# Mutating a nanobody against an archaeal Ssb-like OB fold

A tryptophan sits on one strand of this target's binding site, with other aromatic side chains on the strands around it. The target is an archaeal protein with an Ssb-like OB fold, a fold known for binding single-stranded DNA, and the binder is a 115-residue nanobody.

Target: MNSSELKPRTAIPEIVLEIVSKAEPRKFATDKGSGKVCSCAGKDEAGEVSLSLWNEQCDQFNEGDVVKITDGWCTEYNGQLQVSTGRNGKIEKV

Starting nanobody: QVQLQESGGGLVQAGGSLRLSCAASGSGVSILVLTWYRQAPGKQREWVATMFQFLPTEYASSVEGRFTLSRDNAKNTVYLQMNSLKPEDTAVYYCNLIQKSGEYWGQGTQVTVSS

Computed backbone of the complex, before any changes:
């Protein structure tokens, strides 16, 4: 599917995006461990969408990479859609 | 810019309940990670609970089973429901927000639990 077809609170079977920007990772810590998140912008032929990378993904993918997300998740906050792997998805370079 | 405002603190007897709010205002607000901390007089700031976009909510062991995070996306507000309060829960409670344009702190709200 492409970025124009995304719907909030729905699963993403497959989407391919080029990472066009990547913010510095922001760390968080709980008693159960630490992690990090970084916000990215991703694009395809249909447009641009926000993409979040979590934990080790923050280190594996960079601006200019073309990535495929399989079984991803689309969320929405204040009318802005965001794409991620969610709990069960996979992201890889293509 | 994003601003955070905590509210809902106050004085309550042991065993009572309070609901704290962390309201985010400003343009482009999105909640990636929202964390509640607390700090009692003379003590270091203590982690209480963290709400994630899609990971399970996590709670400090001292509050698990008594405190619950929830959200109202229409109001850009996260709630900390605090039940079965103990004098040890007395502190200033702060919220911290990680969102795509930055990291933000509120000013805090006082919770006082009398025995």
């Amino acid at each position: 599917m492409n970025s124009s077809e995304l719907k909030p609170r729905t699963a993403i079977p497959e989407i391919v995006l080029e990472i066009v920007s990547k913010a510095e990772p922001r760390k968080f810590a709980t008693d159960k461990g630490s992690g990090k998140v970084c916000s990215c912008a991703g694009k395809d032929e249909a447009g641009e969408v926000s993409l979040s990378l979590w934990n080790e993904q923050c280190d594996q993918f960079n601006e200019g990479d073309v990535v495929k997300i399989t079984d991803g998740w689309c969320t929405e906050y204040n009318g802005q859609l965001q794409v991620s792997t969610g709990r069960n998805g996979k992201i890889e370079k293509v | 810019q994003v601003q955070l405002q905590e509210s809902g603190g106050g004085l309550v007897q042991a065993g009572g309940s309070l609901r704290l709010s962390c309201a985010a205002s400003g343009s482009g607000v999105s909640i990636l990670v929202l964390t509640w901390y607390r700090q009692a007089p003379g003590k270091q700031r203590e982690w209480v609970a963290t709400m994630f976009q899609f990971l399970p909510t996590e709670y400090a062991s001292s509050v698990e089973g008594r405190f619950t995070l929830s959200r109202d996306n229409a109001k850009n507000t996260v709630y900390l429901q605090m039940n079965s309060l103990k004098p040890e829960d007395t502190a200033v409670y702060y919220c911290n927000l990680i969102q795509k344009s930055g990291e933000y702190w509120g000013q805090g709200t006082q919770v006082t639990v009398s025995s």

The structures and binding effects here come from a prediction model and are plausible guesses, not measurements. Numbering is sequential along each chain. Every mutation is in the nanobody, and each variant is compared with the baseline, the best design so far.

## F52P

Phe52, in CDR2, rests against target Phe28. As a result of F52P, predicted affinity increases sharply, and this variant becomes the baseline.

Pro52 lies against target Trp54. Binder Thr50 takes over the Phe28 contact and hydrogen-bonds to the backbone of target Ala29, which binder Trp47 also reaches. Binder Glu58 loses its hold on target Thr30 and Lys32. The compact, rigid proline probably lets CDR2 settle closer.

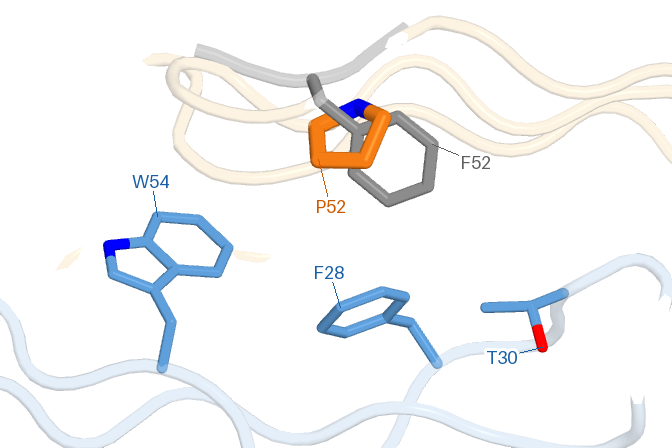
F52P near target Phe28, Thr30 and Trp54, with the old side chain gray, the new one orange and target residues blue. Dashes in these pictures mark polar contacts in a single prediction; only those that persist from model to model count as bonds in the text.

## T50W + P56W

In CDR2, Thr50 meets target Phe28 and the Ala29 backbone, while Pro56 leans on target Arg87. On this prediction, the pair would make binding much weaker.

The model finds no reliable pose. Two bulky indoles may crowd the interface, and Thr50's hydroxyl is gone, but neither mutation is tested alone.

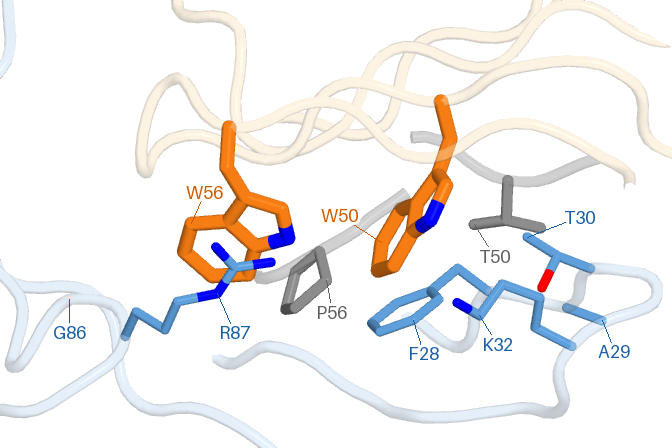
T50W + P56W with target Phe28, Ala29 and Arg87.

## L32P + P56A

Leu32, in CDR1, touches target Trp54, and Pro56 touches target Arg87. Under these mutations, the modelled interface becomes far weaker.

The nanobody has no dependable placement. Adding one proline and removing another could reshape either loop.

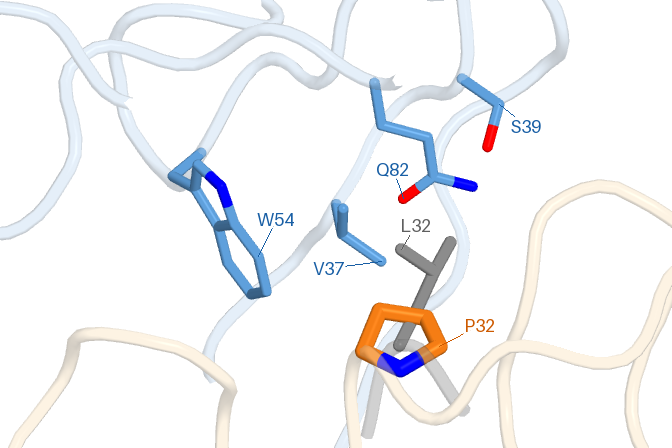
L32P beside target Val37, Ser39, Trp54 and Gln82.

## L32E

Here Leu32, against target Trp54, changes alone. If L32E is made, binding is likely to be poorer.

Glu32 hydrogen-bonds to target Ser39 and Ser52, and binder Pro52 gains target Phe28. The new bonds may not repay the cost of stripping water from a carboxylate.

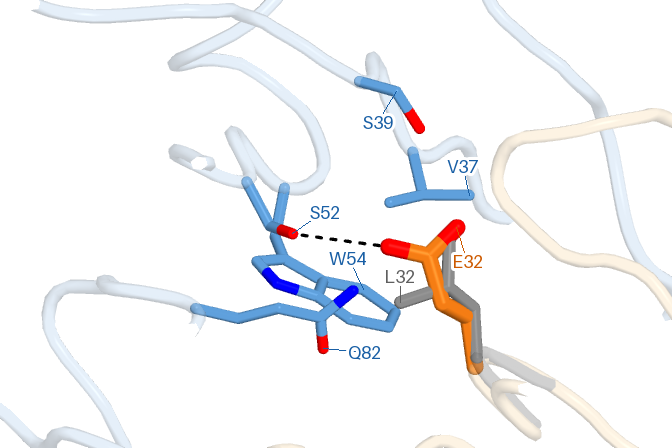
L32E among target Ser39, Ser52 and Trp54.

## I98W

Ile98, in CDR3, sits against target Arg26 and Phe28. The I98W variant's predicted affinity falls steeply.

No trustworthy pose emerges. An indole is probably too large for the space that the branched isoleucine fills.

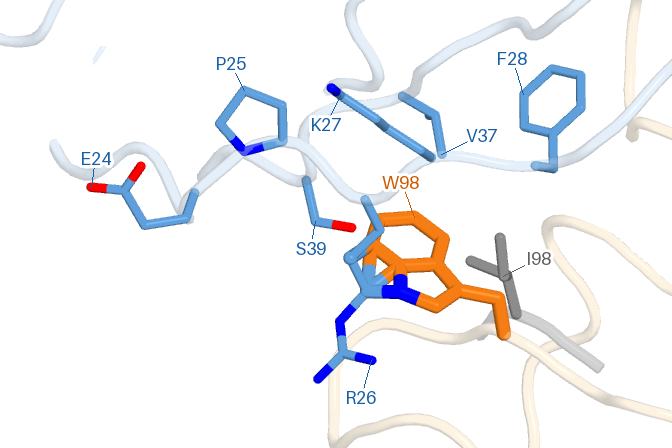
I98W with target Arg26, Phe28 and Val37.

## Y59V

Tyr59, in CDR2, only grazes target Asp31. As a result of Y59V, predicted affinity holds, and the baseline stays.

Val59 makes the same faint contact, suggesting that the ring contributes little at this edge.

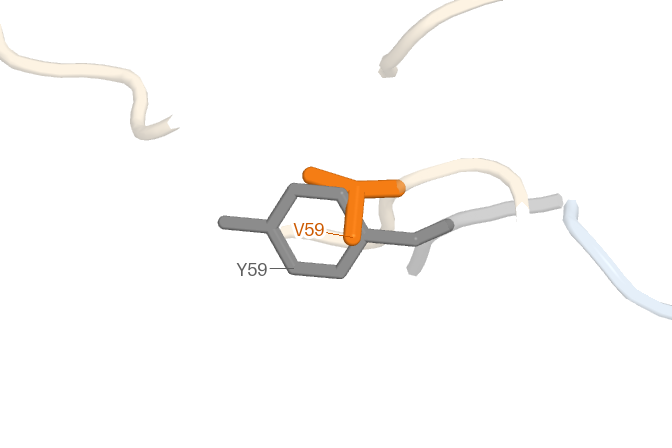
Y59V, with no target residue near enough to draw.

## L32S + Y59N

Leu32 contacts target Trp54, and Tyr59 brushes target Asp31. On this prediction, the two mutations would make binding much weaker.

The pose is unresolved. Since position 59 tolerates valine, losing the hydrophobic leucine is the likelier cause, though asparagine is not tested separately.

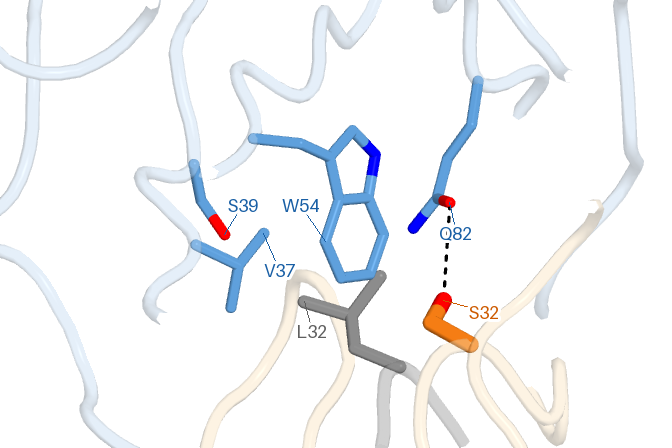
L32S beside target Val37, Ser39, Trp54 and Gln82.

## F54W + I98M

Binder Phe54, in CDR2, nestles among target Trp54, Trp73, Thr75, Ser84 and Gly86. Ile98 meets target Arg26 and Phe28. Under this pair, the modelled interface becomes weaker.

The new tryptophan keeps those neighbours and hydrogen-bonds to Ser84, while Met98 retains only Arg26. Binder Pro52 shifts from target Trp54 to Phe28, and CDR1 loses contacts with target Tyr77 and Asn78. Either the larger ring or the flexible methionine could be unsettling the fit.

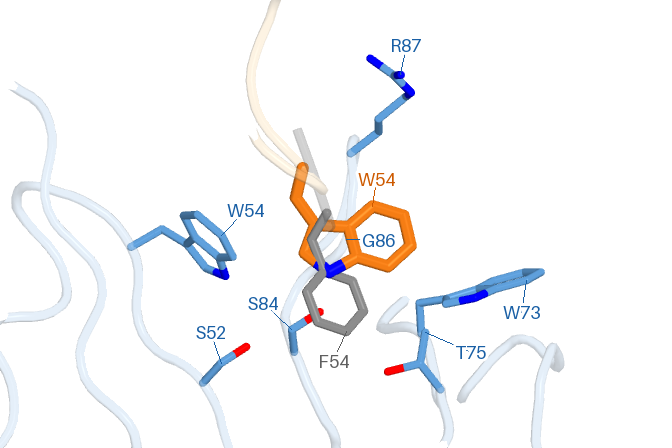
F54W among target Trp54, Trp73, Thr75 and Ser84.

## I31T

Ile31, in CDR1, lies against target Tyr77. If I31T is made, binding is likely to be poorer.

Thr31 has no lasting contact, and the backbone of binder Val29 loses its hydrogen bond to target Asn78. A smaller, more polar side chain seems unable to hold the tyrosine ring.

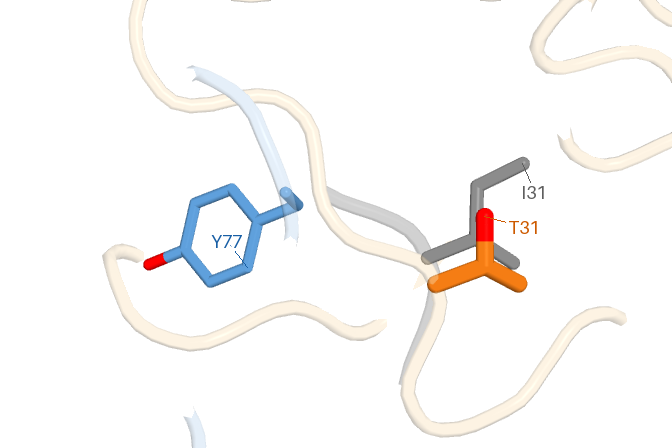
I31T next to target Tyr77.

## L55F

Leu55, in CDR2, touches target Trp54. The L55F variant's predicted affinity rises, and it becomes the baseline, carrying F52P with it.

Phe55 keeps Trp54 and extends to target Gly86 and Arg87, while binder Leu32 gains target Val37. The broad ring plausibly bridges the tryptophan and the adjacent loop better than leucine does.

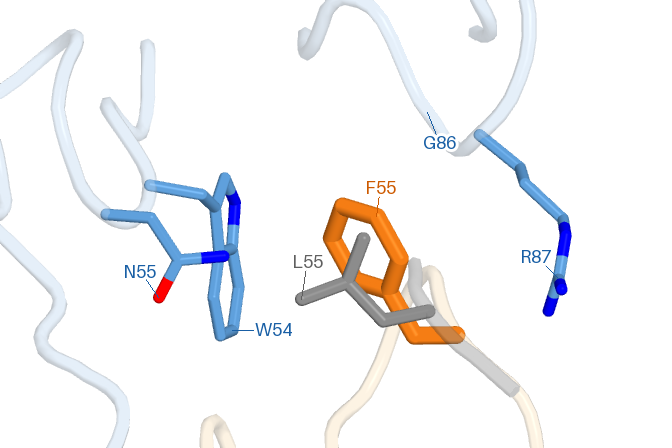
L55F with target Trp54, Gly86 and Arg87.

## S30I + K100N

Ser30, in CDR1, contacts target Tyr77, and Lys100, in CDR3, contacts target Ser39. As a result of both mutations, predicted affinity holds, so neither is kept.

Ile30 spreads across target Tyr77, Gln80 and Gln82, while Asn100 scarcely reaches Ser39. Binder Val29 loses its bond to target Asn78, and Leu32 leaves target Trp54. Gains and losses may cancel.

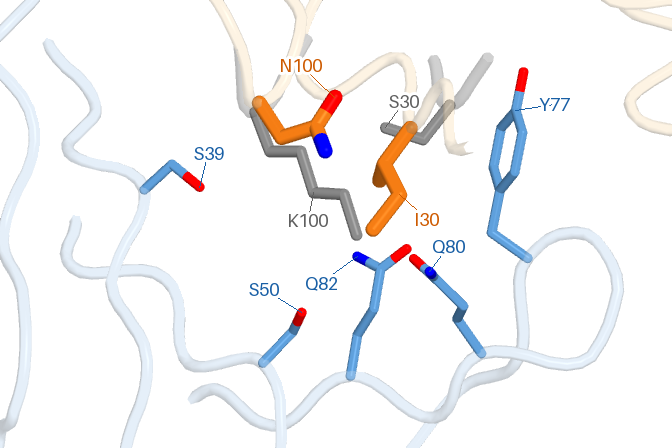
S30I + K100N with target Ser39, Tyr77, Gln80 and Gln82.

## Y59R + G102I

Tyr59 skims target Asp31, and Gly102, in CDR3, skims target Arg26. On this prediction, the pair would make binding much weaker.

No convincing complex forms in the model, which such faint contacts do not explain. CDR3 may need glycine's small size or backbone freedom, but the arginine could also be responsible.

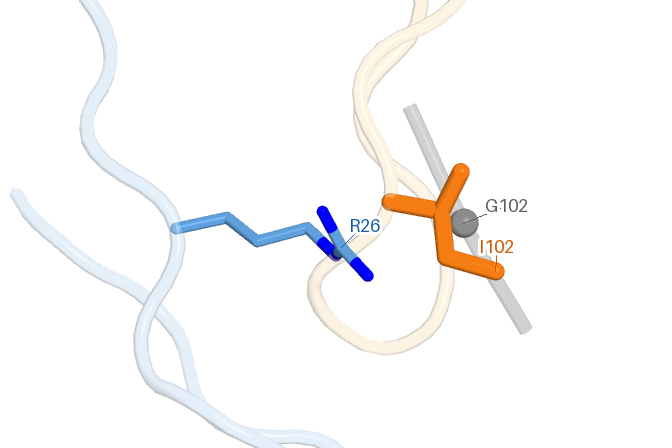
G102I laid onto the baseline pose, beside target Arg26.

## K100N

Lys100, against target Ser39, now changes alone. Under K100N, the modelled interface becomes weaker.

Asn100 hydrogen-bonds to target Gln82, while binder Gln53 loses its own bond to that residue and Leu32 loses target Val37. The shorter side chain may merely compete for a partner. By comparison, S30I appears to offset this cost in the earlier pair.

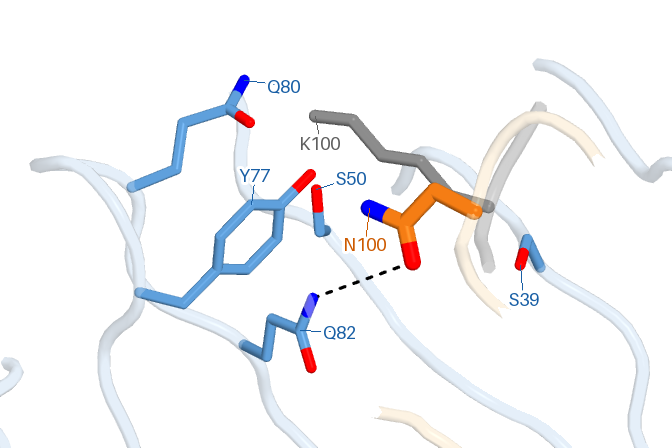
K100N with target Ser39, Gln80 and Gln82.

## I31F + Q99D

Ile31 rests on target Tyr77, while Gln99, in CDR3, has no steady partner. If both mutations are made, binding is likely to be better, and both join the baseline.

Phe31 stays on Tyr77, joined by framework Arg71, while Asp99 has no lasting contact. Binder Ser30 leaves Tyr77, and Leu32 leaves target Val37 and Trp54, so those contacts look dispensable here. Ring-to-ring contact is an appealing explanation, but an indirect effect of Asp99 cannot be excluded.

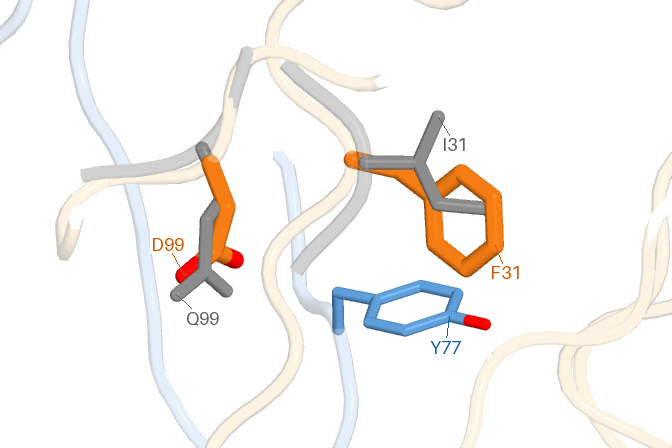
I31F + Q99D with target Tyr77.

## I98F

Ile98 fits among target Arg26, Phe28 and Val37. The I98F variant's predicted affinity drops sharply.

As with tryptophan, the model cannot place the nanobody reliably. This spot seems too tight for an aromatic ring.

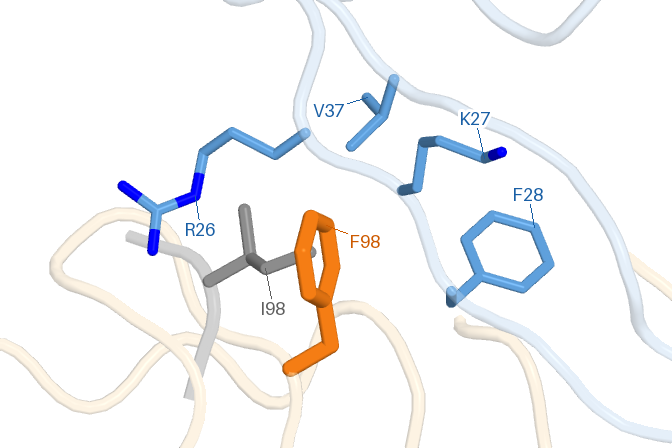
I98F among target Arg26, Phe28 and Val37.

## S30G

The backbone of Ser30 hydrogen-bonds to target Gln82. As a result of S30G, predicted affinity holds, and the baseline stays.

Gly30 only brushes target Tyr77 and Gln82, and binder Val29 loses its bond to target Asn78. Neither hydrogen bond appears essential.

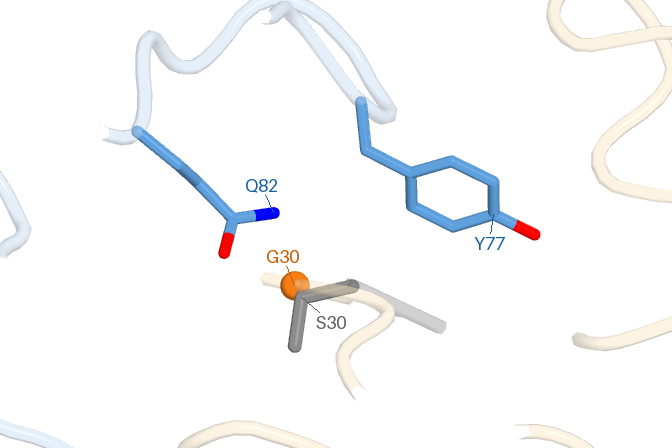
S30G near target Tyr77 and Gln82.

## The resulting design

The best design carries I31F + F52P + L55F + Q99D. It has a confidently modelled interface and is predicted to bind far better than the start.

Final nanobody: QVQLQESGGGLVQAGGSLRLSCAASGSGVSFLVLTWYRQAPGKQREWVATMPQFFPTEYASSVEGRFTLSRDNAKNTVYLQMNSLKPEDTAVYYCNLIDKSGEYWGQGTQVTVSS

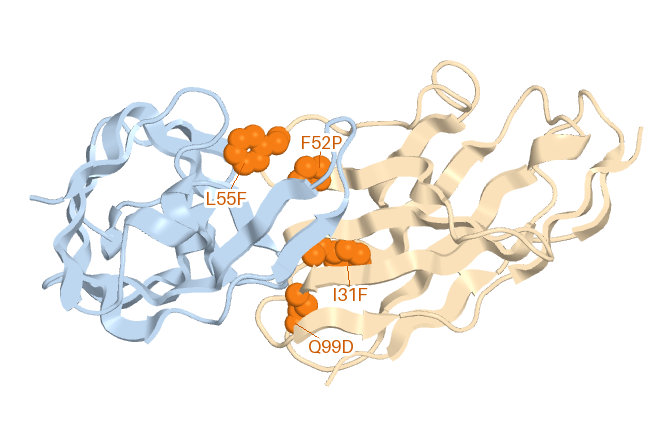
The final complex, target pale blue and nanobody pale orange, with the mutated side chains as orange spheres.

## What the target wants

The predictions favor a hydrophobic cluster around target Trp54, built from binder Val33, a compact Pro52, and phenylalanines at 54 and 55, the latter reaching the target's Gly86–Arg87 loop. Target Tyr77 favors a sizeable nonpolar side chain at binder position 31, with framework Arg71, Asn73 and Asn76 alongside. The patch formed by target Arg26, Phe28 and Val37 favors the branched aliphatic Ile98.

Polar support comes from binder Thr50 at the target Ala29 backbone, Gln53 at target Thr75, and Lys100 at target Gln80. Binder position 30 looks forgiving, and 59 accepts valine.

The predictions argue against aromatics at binder position 98, threonine at 31, asparagine alone at 100, and replacing Leu32 with a charged or polar residue. Changes to Thr50, Pro56 and Gly102 warrant caution, though they are tested only in pairs. A new hydrogen bond is not enough by itself: several variants gain one and are still predicted to bind more weakly.